Substitutions in a minibinder against an SCP2 domain-containing protein

The target is an SCP2 domain-containing protein from saccharomyceta.

Target sequence: MPLADNDFPASKIFDVIDQGLKADPALVKKTIKSTNALVVFKLVNASKKTEAWHLDLKKTGAVGKGDKEGADITLTLSDENFANLVSGKANAQKLFMSGKLKVKGNVMKAASIENVLKAAKAKL

Starting binder sequence: SLREAEDRARRLGEEIYDRGFPDLERLMNIVFDTRNDIEYLLESGAPDEAAEERIREGLRELEELARQ

A model of the two together, with the target as the first chain:
């Protein structure tokens, strides 16, 4: 079942992450070790609709749609800014400083998460 | 006001970041902690002197870094 939501064009990256992790068990282990976080992304689209995706880089390597109880970090940003983050046109630190990326939880995990997004983008 | 404090923390953080401040972890922690205390007070609507003092401390630190 695809994770991408047509109302949130940047959400296609979640399918890439999911497929990449499922294809490479060693990558799952390495990524969990380096990130060690249950992550929730909340995207806001141009119509002000909000949707969530979760990424378990703490135990399982599972990727899914929806909020997830017990997240270590929740990242909230527009779909457009998420696309820019994924493409490298923006970085997490600048989005955070400008208030365009809202962080709840462990803000220091953002760099590890950004690296996962960039690695997945390279496979597009 | 709390909204003025929020705006000032954002502006100072951006300015310091845009200058290429080398200790990004320190900058991010100050900004994160200060914004969290502001958001806490905005959501609660209740006075909290400890949180208010932490906000003043965070803003003071940002102002000092901006002057470097």
């Amino acid at each position: 079942m695809p994770l991408a939501d047509n109302d949130f064009p940047a959400s296609k990256i979640f399918d890439v992450i999911d497929q990449g992790l499922k294809a490479d068990p060693a990558l799952v282990k390495k990524t969990i070790k380096s990130t060690n976080a249950l992550v929730v992304f909340k995207l806001v689209n141009a119509s002000k609709k909000t949707e969530a995706w979760h990424l378990d880089l703490k135990k399982t390597g599972a990727v899914g749609k929806g909020d997830k109880e017990g997240a270590d970090i929740t990242l909230t940003l527009s779909d457009e800014n998420f696309a820019n983050l994924v493409s490298g046109k923006a970085n997490a630190q600048k989005l955070f400083m400008s208030g365009k990326l809202k962080v709840k939880g462990n803000v220091m995990k953002a760099a590890s998460i950004e690296n996962v997004l960039k690695a997945a983008k390279a496979k597009l | 006001s709390l909204r003025e404090a929020e705006d000032r923390a954002r502006r100072l953080g951006e300015e310091i970041y845009d200058r290429g401040f080398p200790d990004l972890e320190r900058l991010m922690n100050i900004v994160f902690d200060t914004r969290n205390d502001i958001e806490y007070l905005l959501e609660s609507g209740a006075p909290d002197e400890a949180a208010e003092e932490r906000i003043r401390e965070g803003l003071r630190e940002l102002e000092e870094l901006a002057r470097q």

All structures and outcomes described here are computed predictions, and none is an experimental measurement.

Trial 1 applies E14N+L27A+R35L to the starting binder, which serves as the parent sequence, and predicted binding is greatly reduced. In the parent, E14 on helix 1 forms a salt bridge with target K94. On helix 2, L27 rests against target M97, and R35 hydrogen-bonds to the target backbone at F96 and M97. The substitutions remove a negative charge, shrink a hydrophobic side chain and take away a hydrogen-bond donor. Any of these could matter, but the variant cannot be placed reliably on the target, and it is discarded.

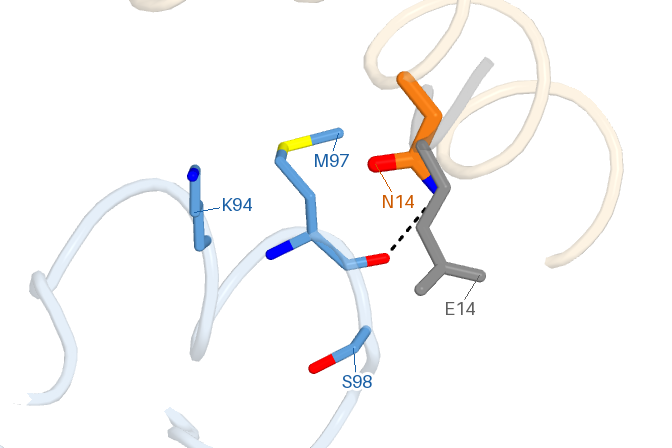
Binder substitution E14N is shown beside target K94, M97 and S98, with the old side chain in gray, the new one in orange and target residues in blue. Only one of the repeated predictions is pictured each time, with dashes for its possible hydrogen bonds; only those that persist from model to model count as bonds in the text.

Trial 2, G13A+Y17F+L27F, is predicted to bind far more weakly than the parent sequence. Binder Y17, on helix 1, lies across target Q93, K94 and M97 and hydrogen-bonds to N91. Phenylalanine keeps the ring but lacks the hydroxyl. The other substitutions add bulk near target M97 and may crowd it. No dependable model of the complex emerges to distinguish these explanations, and the parent stands.

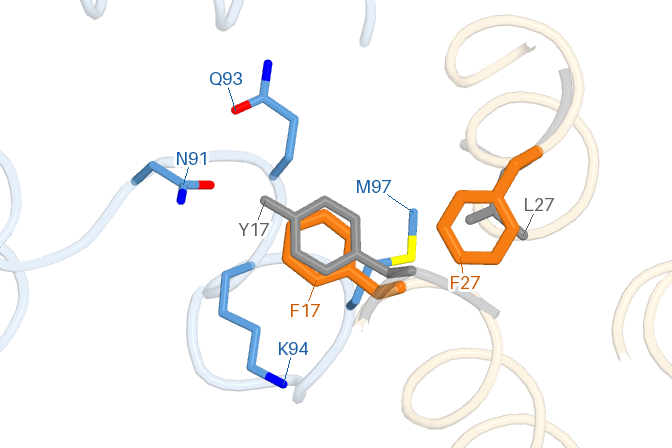
Y17F and L27F are shown near target N91, Q93, K94 and M97, with the variant superimposed on the parent's pose.

Trial 3 introduces F32H, and the modelled interaction gets much stronger. Like the phenylalanine it replaces on helix 2, histidine contacts target F96, V103 and V107, but it also hydrogen-bonds to the backbone of G105 in a target loop. This site seems to suit a flat ring that can both cover hydrophobic side chains and satisfy a polar backbone group. The gain comes even though binder E14 loses its salt bridge, Y17 its hydrogen bond and M28 its contact with target M97. The variant becomes the parent sequence.

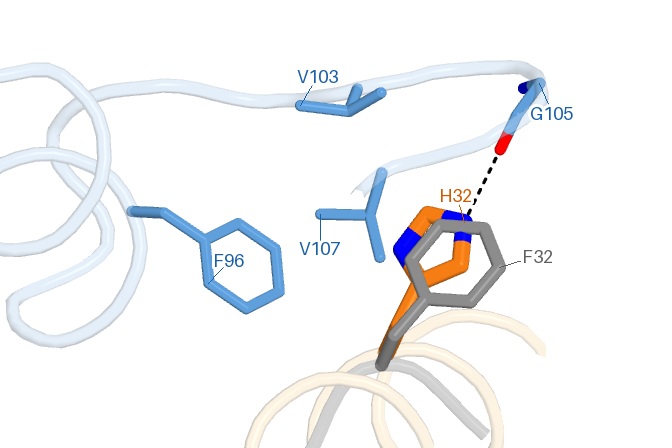
F32H is shown among target F96, V103, G105 and V107.

In trial 4, N29H+T34I+R67A improves predicted binding. Binder N29 only grazes target V107 and M108, whereas the larger H29 settles against M108. Positions 34 and 67, on helices 2 and 3, make no lasting target contact before or after. Elsewhere, the E14 salt bridge and Y17 hydrogen bond return, while H32 shifts its hydrogen bond from target G105 to the backbone of V103 and loses its packing against V103. The credit cannot be assigned to any one substitution, and all three are carried forward.

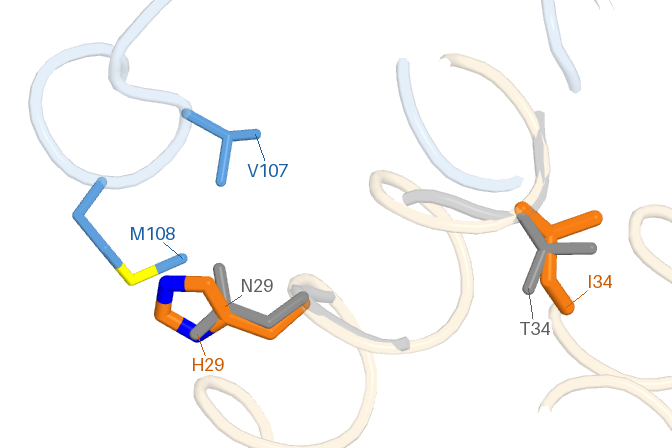
N29H and T34I are shown with target V107 and M108.

Trial 5, L24V+L42R, outperforms the parent sequence in silico. On helix 2, L24 scarcely meets target Q93, but the shorter, branched valine fits against it. Position 42 has no stable target contact as either leucine or arginine. Binder H32 again lies against target V103, and its hydrogen bond moves back to G105. A better fit at position 24 is a plausible cause, although an indirect effect of R42 cannot be excluded. Both substitutions join the parent sequence.

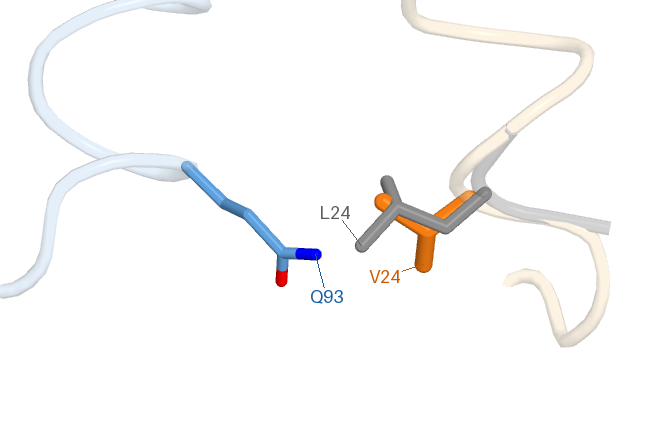
L24V is shown next to target Q93.

With G13N+E25N+L27M in trial 6, the modelled interaction gets much weaker. In the parent sequence, G13 and L27 lie near target M97, and E25 leans on target M108. The variant has no well-defined bound position. Adding a side chain at 13 and reshaping the one at 27 may disturb the space around M97, while the shorter N25 may fail to reach M108. None of these substitutions is kept.

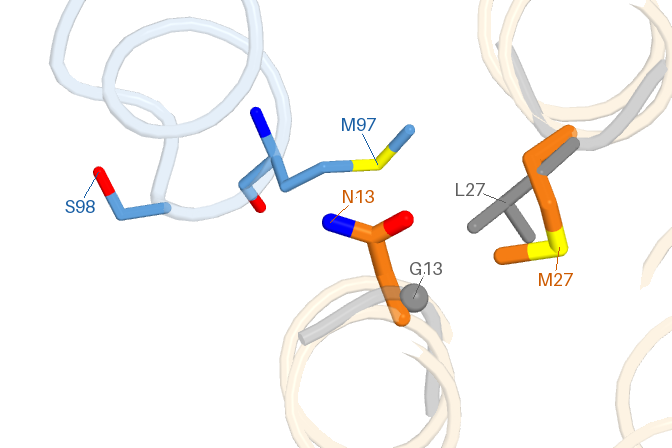
G13N and L27M are shown near target M97 and S98, with the variant overlaid on the parent's pose.

Trial 7 combines E14Q+Y17H+M28L and underperforms by a wide margin in silico. Binder Q14 still touches target M97 and S98, but neither it nor binder D18 forms a salt bridge with K94. H17 hydrogen-bonds to target Q93 instead of N91 and no longer covers K94. L28 retains the methionine's contacts with target F96, M97 and M108 but loses Q93. The H32 hydrogen bond also moves to target V103. Together, these fairly conservative changes appear to loosen the hold on the target helix bearing Q93 and K94, and the parent sequence is retained.

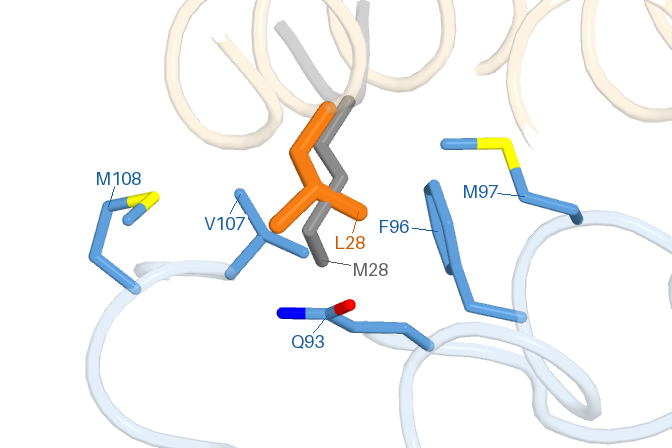
M28L is shown among target Q93, F96, M97, V107 and M108.

Trial 8 makes the single substitution E14L, and predicted binding is essentially unchanged. Leucine cannot form the salt bridge with target K94, but it lies against K94, M97 and S98. Either the charge pair contributes little, as is common for exposed salt bridges, or nonpolar contact makes up for it. Loss of this charge alone is therefore unlikely to explain trials 1 and 7. The parent sequence keeps E14.

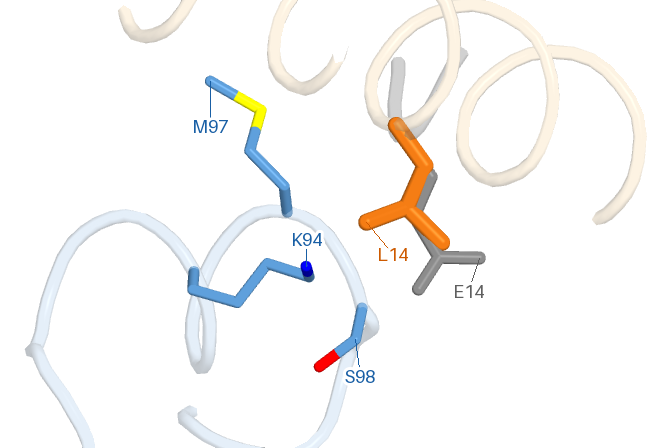
E14L is shown beside target K94, M97 and S98.

Trial 9, G13I+E14Y+R35K, is predicted to bind much more weakly. Isoleucine and tyrosine add bulk at binder positions close to target M97. Lysine preserves the charge of R35 but lacks the broad guanidinium group that can span the target backbone at F96 and M97. Crowding and lost hydrogen bonds are both reasonable suspects, though the variant yields no trustworthy complex in which to check them. It is set aside.

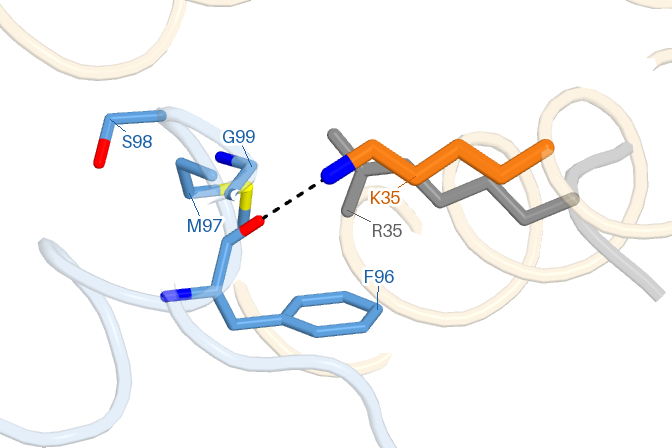
R35K is shown with target F96, M97, S98 and G99.

In trial 10, R10K+Y17A sharply reduces predicted binding. Lysine at binder position 10 touches target S98 just as arginine does. Alanine at 17, however, reaches only target Q93, giving up the hydrogen bond to N91 and the contacts with K94 and M97. The salt bridges from binder E14 and D18 to K94 disappear too. The pattern suggests that the tyrosine ring helps organize this region, although Y17A is not tested alone. The parent sequence stays as it is.

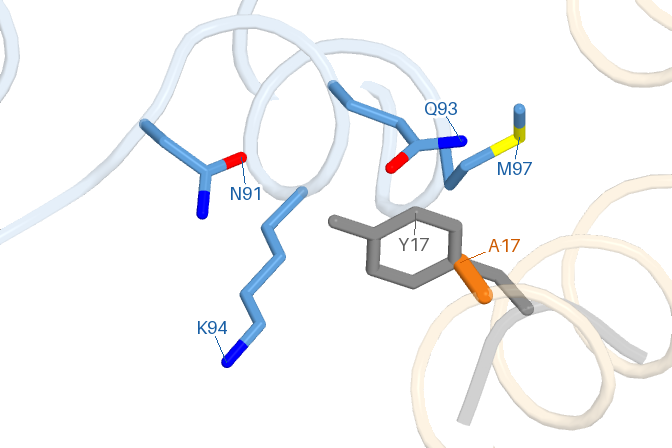
Y17A is shown facing target N91, Q93, K94 and M97.

Trial 11, H29E, performs about as well as the parent sequence in silico. Histidine rests on target M108, whereas glutamate only brushes it. That contact thus appears dispensable, which cautions against crediting it with the gain in trial 4. H29 remains in the parent.

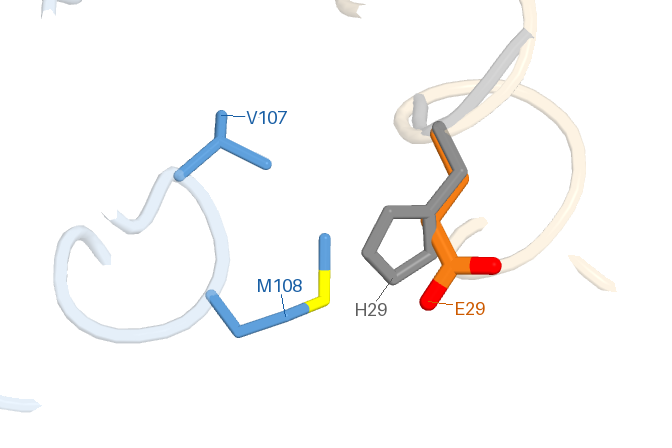
H29E is shown near target V107 and M108.

Trial 12 introduces G13F, and the modelled interaction becomes far weaker. Binder G13, on helix 1, makes only glancing contact with target M97, and with phenylalanine there the binder finds no reliable placement. Glycine probably leaves room for the methionine that a large ring would fill. The alanine, asparagine and isoleucine variants at this position fit that reading, although each carries other substitutions. G13 is retained.

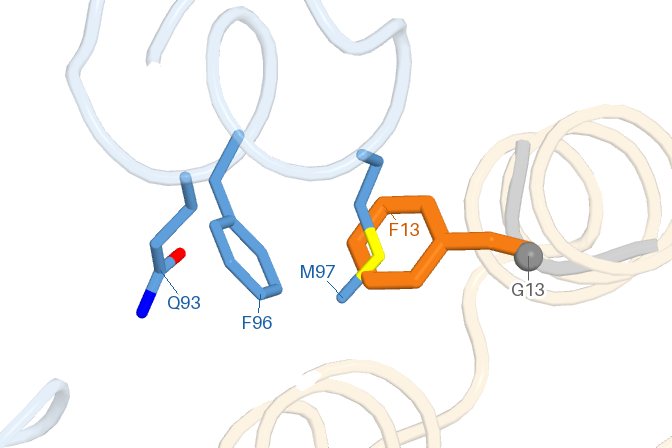
G13F is shown with target Q93, F96 and M97, with the variant superimposed on the parent's pose.

In trial 13, I16L leaves predicted binding about the same. Although position 16 adjoins Y17 on binder helix 1, neither isoleucine nor leucine makes sustained contact with the target. An exchange of similar hydrophobic residues outside the interface would be expected to matter little, and it is not adopted.

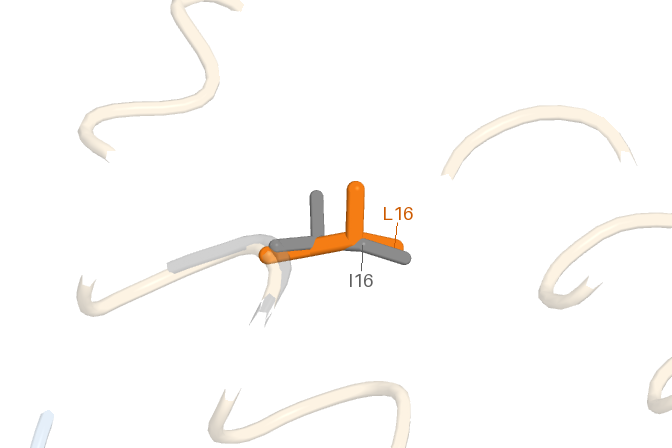
I16L is shown on the binder, with no target residue near enough to be drawn.

Trial 14, V24N, is predicted to bind more weakly than the parent sequence. Both side chains lie against target Q93, so the contacts alone do not explain the loss. Polar asparagine may be more costly than valine to withdraw from water, or may fit the surface less closely. V24 is kept.

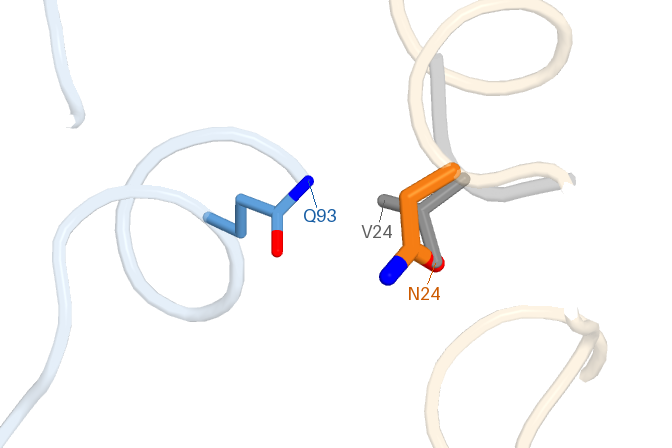
V24N is shown beside target Q93.

With E39D in trial 15, predicted binding is effectively unchanged. Binder E39, on helix 2, forms a salt bridge with K102 on a target strand. Aspartate has the same charge but is a methylene group shorter and hardly reaches the lysine. This salt bridge, too, seems to be expendable. The parent sequence retains E39.

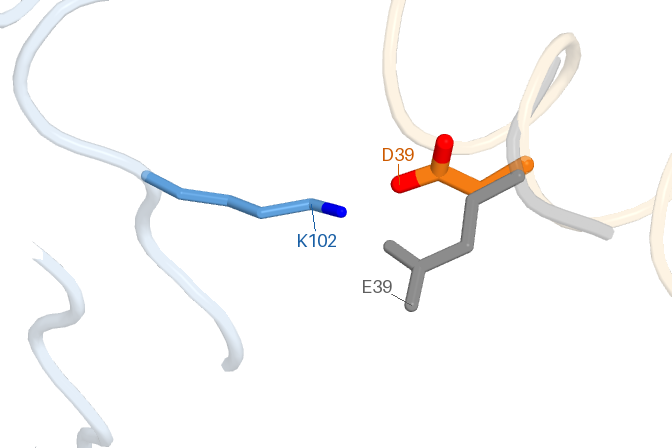
E39D is shown opposite target K102.

Trial 16, V24Q+L27K, greatly underperforms the parent sequence in silico. Binder V24 and L27 present nonpolar surfaces to target Q93 and M97, respectively, and their replacements are longer and polar or charged. A lysine beside the hydrophobic methionine could be especially costly. However, the variant's bound arrangement is uncertain and the two effects cannot be separated. Neither substitution is carried forward.

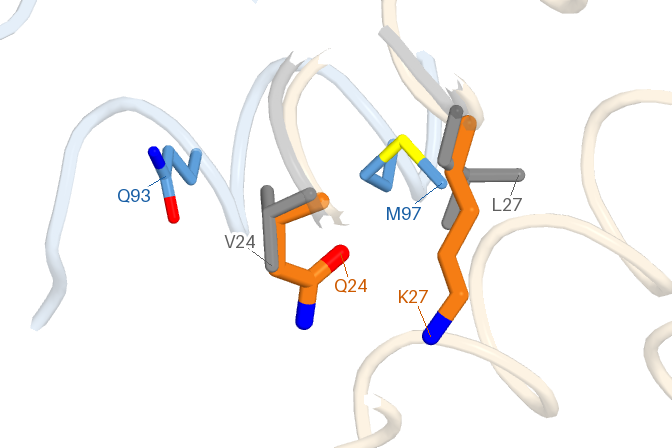
V24Q and L27K are shown with target Q93 and M97.

In trial 17, V24G+M28E makes the modelled interaction much weaker. Glycine at 24 loses steady contact with target Q93. Glutamate at 28 still meets target Q93, F96 and M97, but it loses M108 and brings a carboxylate into a largely hydrophobic patch. Reduced packing and partial burial of a charge probably both contribute, and the parent sequence stands.

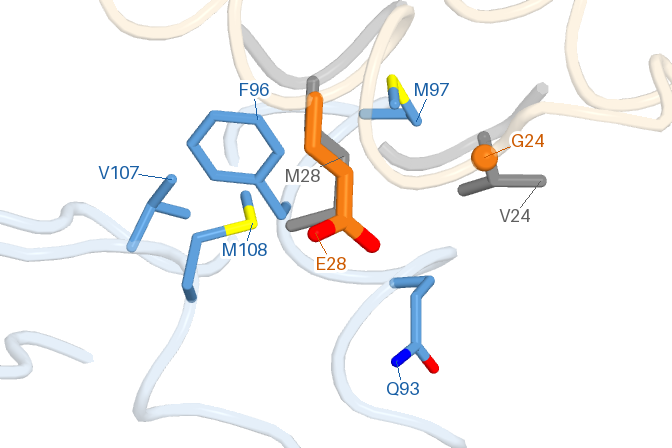
M28E and V24G are shown among target Q93, F96, M97, V107 and M108.

Trial 18 tests R35L alone, and predicted binding is greatly reduced. Leucine touches target F96, but its side chain cannot replace the arginine's hydrogen bonds to the backbone of F96 and M97. Binder R10 also loses contact with target S98, and the H32 hydrogen bond moves from target G105 to V103. The arginine appears to anchor the binder at the end of the target helix, where backbone carbonyls are typically available to a donor. Its loss may also account for much of the result in trial 1. R35 is retained.

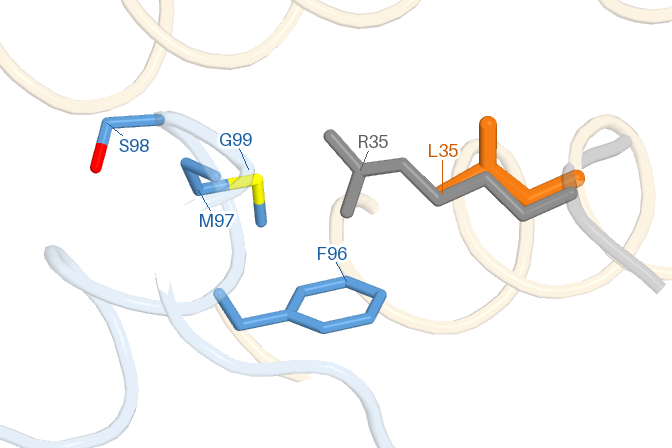
R35L is shown beside target F96, M97, S98 and G99.

The best design overall is the parent sequence established in trial 5, which carries L24V+N29H+F32H+T34I+L42R+R67A. Its interface is modelled with confidence, and it is predicted to bind much more tightly than the starting binder.

Final binder sequence: SLREAEDRARRLGEEIYDRGFPDVERLMHIVHDIRNDIEYLRESGAPDEAAEERIREGLRELEELAAQ

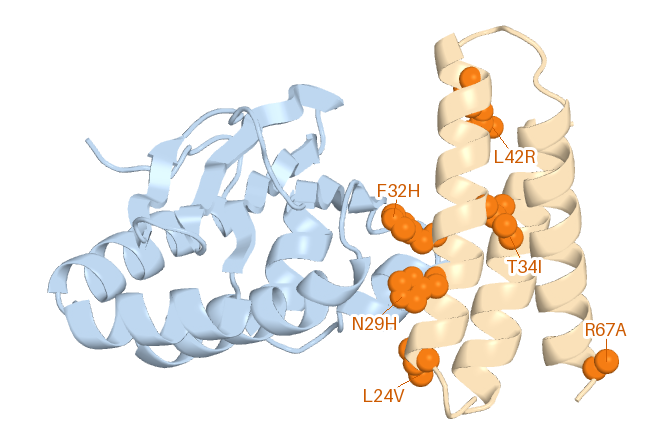
The whole final complex is shown with the target in pale blue, the binder in pale orange and the side chains that differ from the start as orange spheres.

The predictions favor a binder that surrounds target F96 and M97 with nonpolar side chains and hydrogen-bonds to the nearby target backbone. Single substitutions give the clearest preferences: histidine over phenylalanine at binder position 32, beside target V103, G105 and V107; arginine over leucine at 35, reaching the backbone of target F96 and M97; valine over asparagine at 24, against target Q93; and glycine over phenylalanine at 13, next to target M97. Combined substitutions suggest, less directly, keeping tyrosine at 17 to span target N91, Q93, K94 and M97, along with leucine at 27 and methionine at 28 for the hydrophobic center.

The predictions tolerate the individual loss of the salt bridges at binder positions 14 and 39, as well as glutamate at 29 and leucine at 16. They disfavor added bulk at 13, removal of the arginine at 35, a polar residue at 24 and, on the evidence of combined changes, a smaller side chain at 17 or a charge at 27 or 28.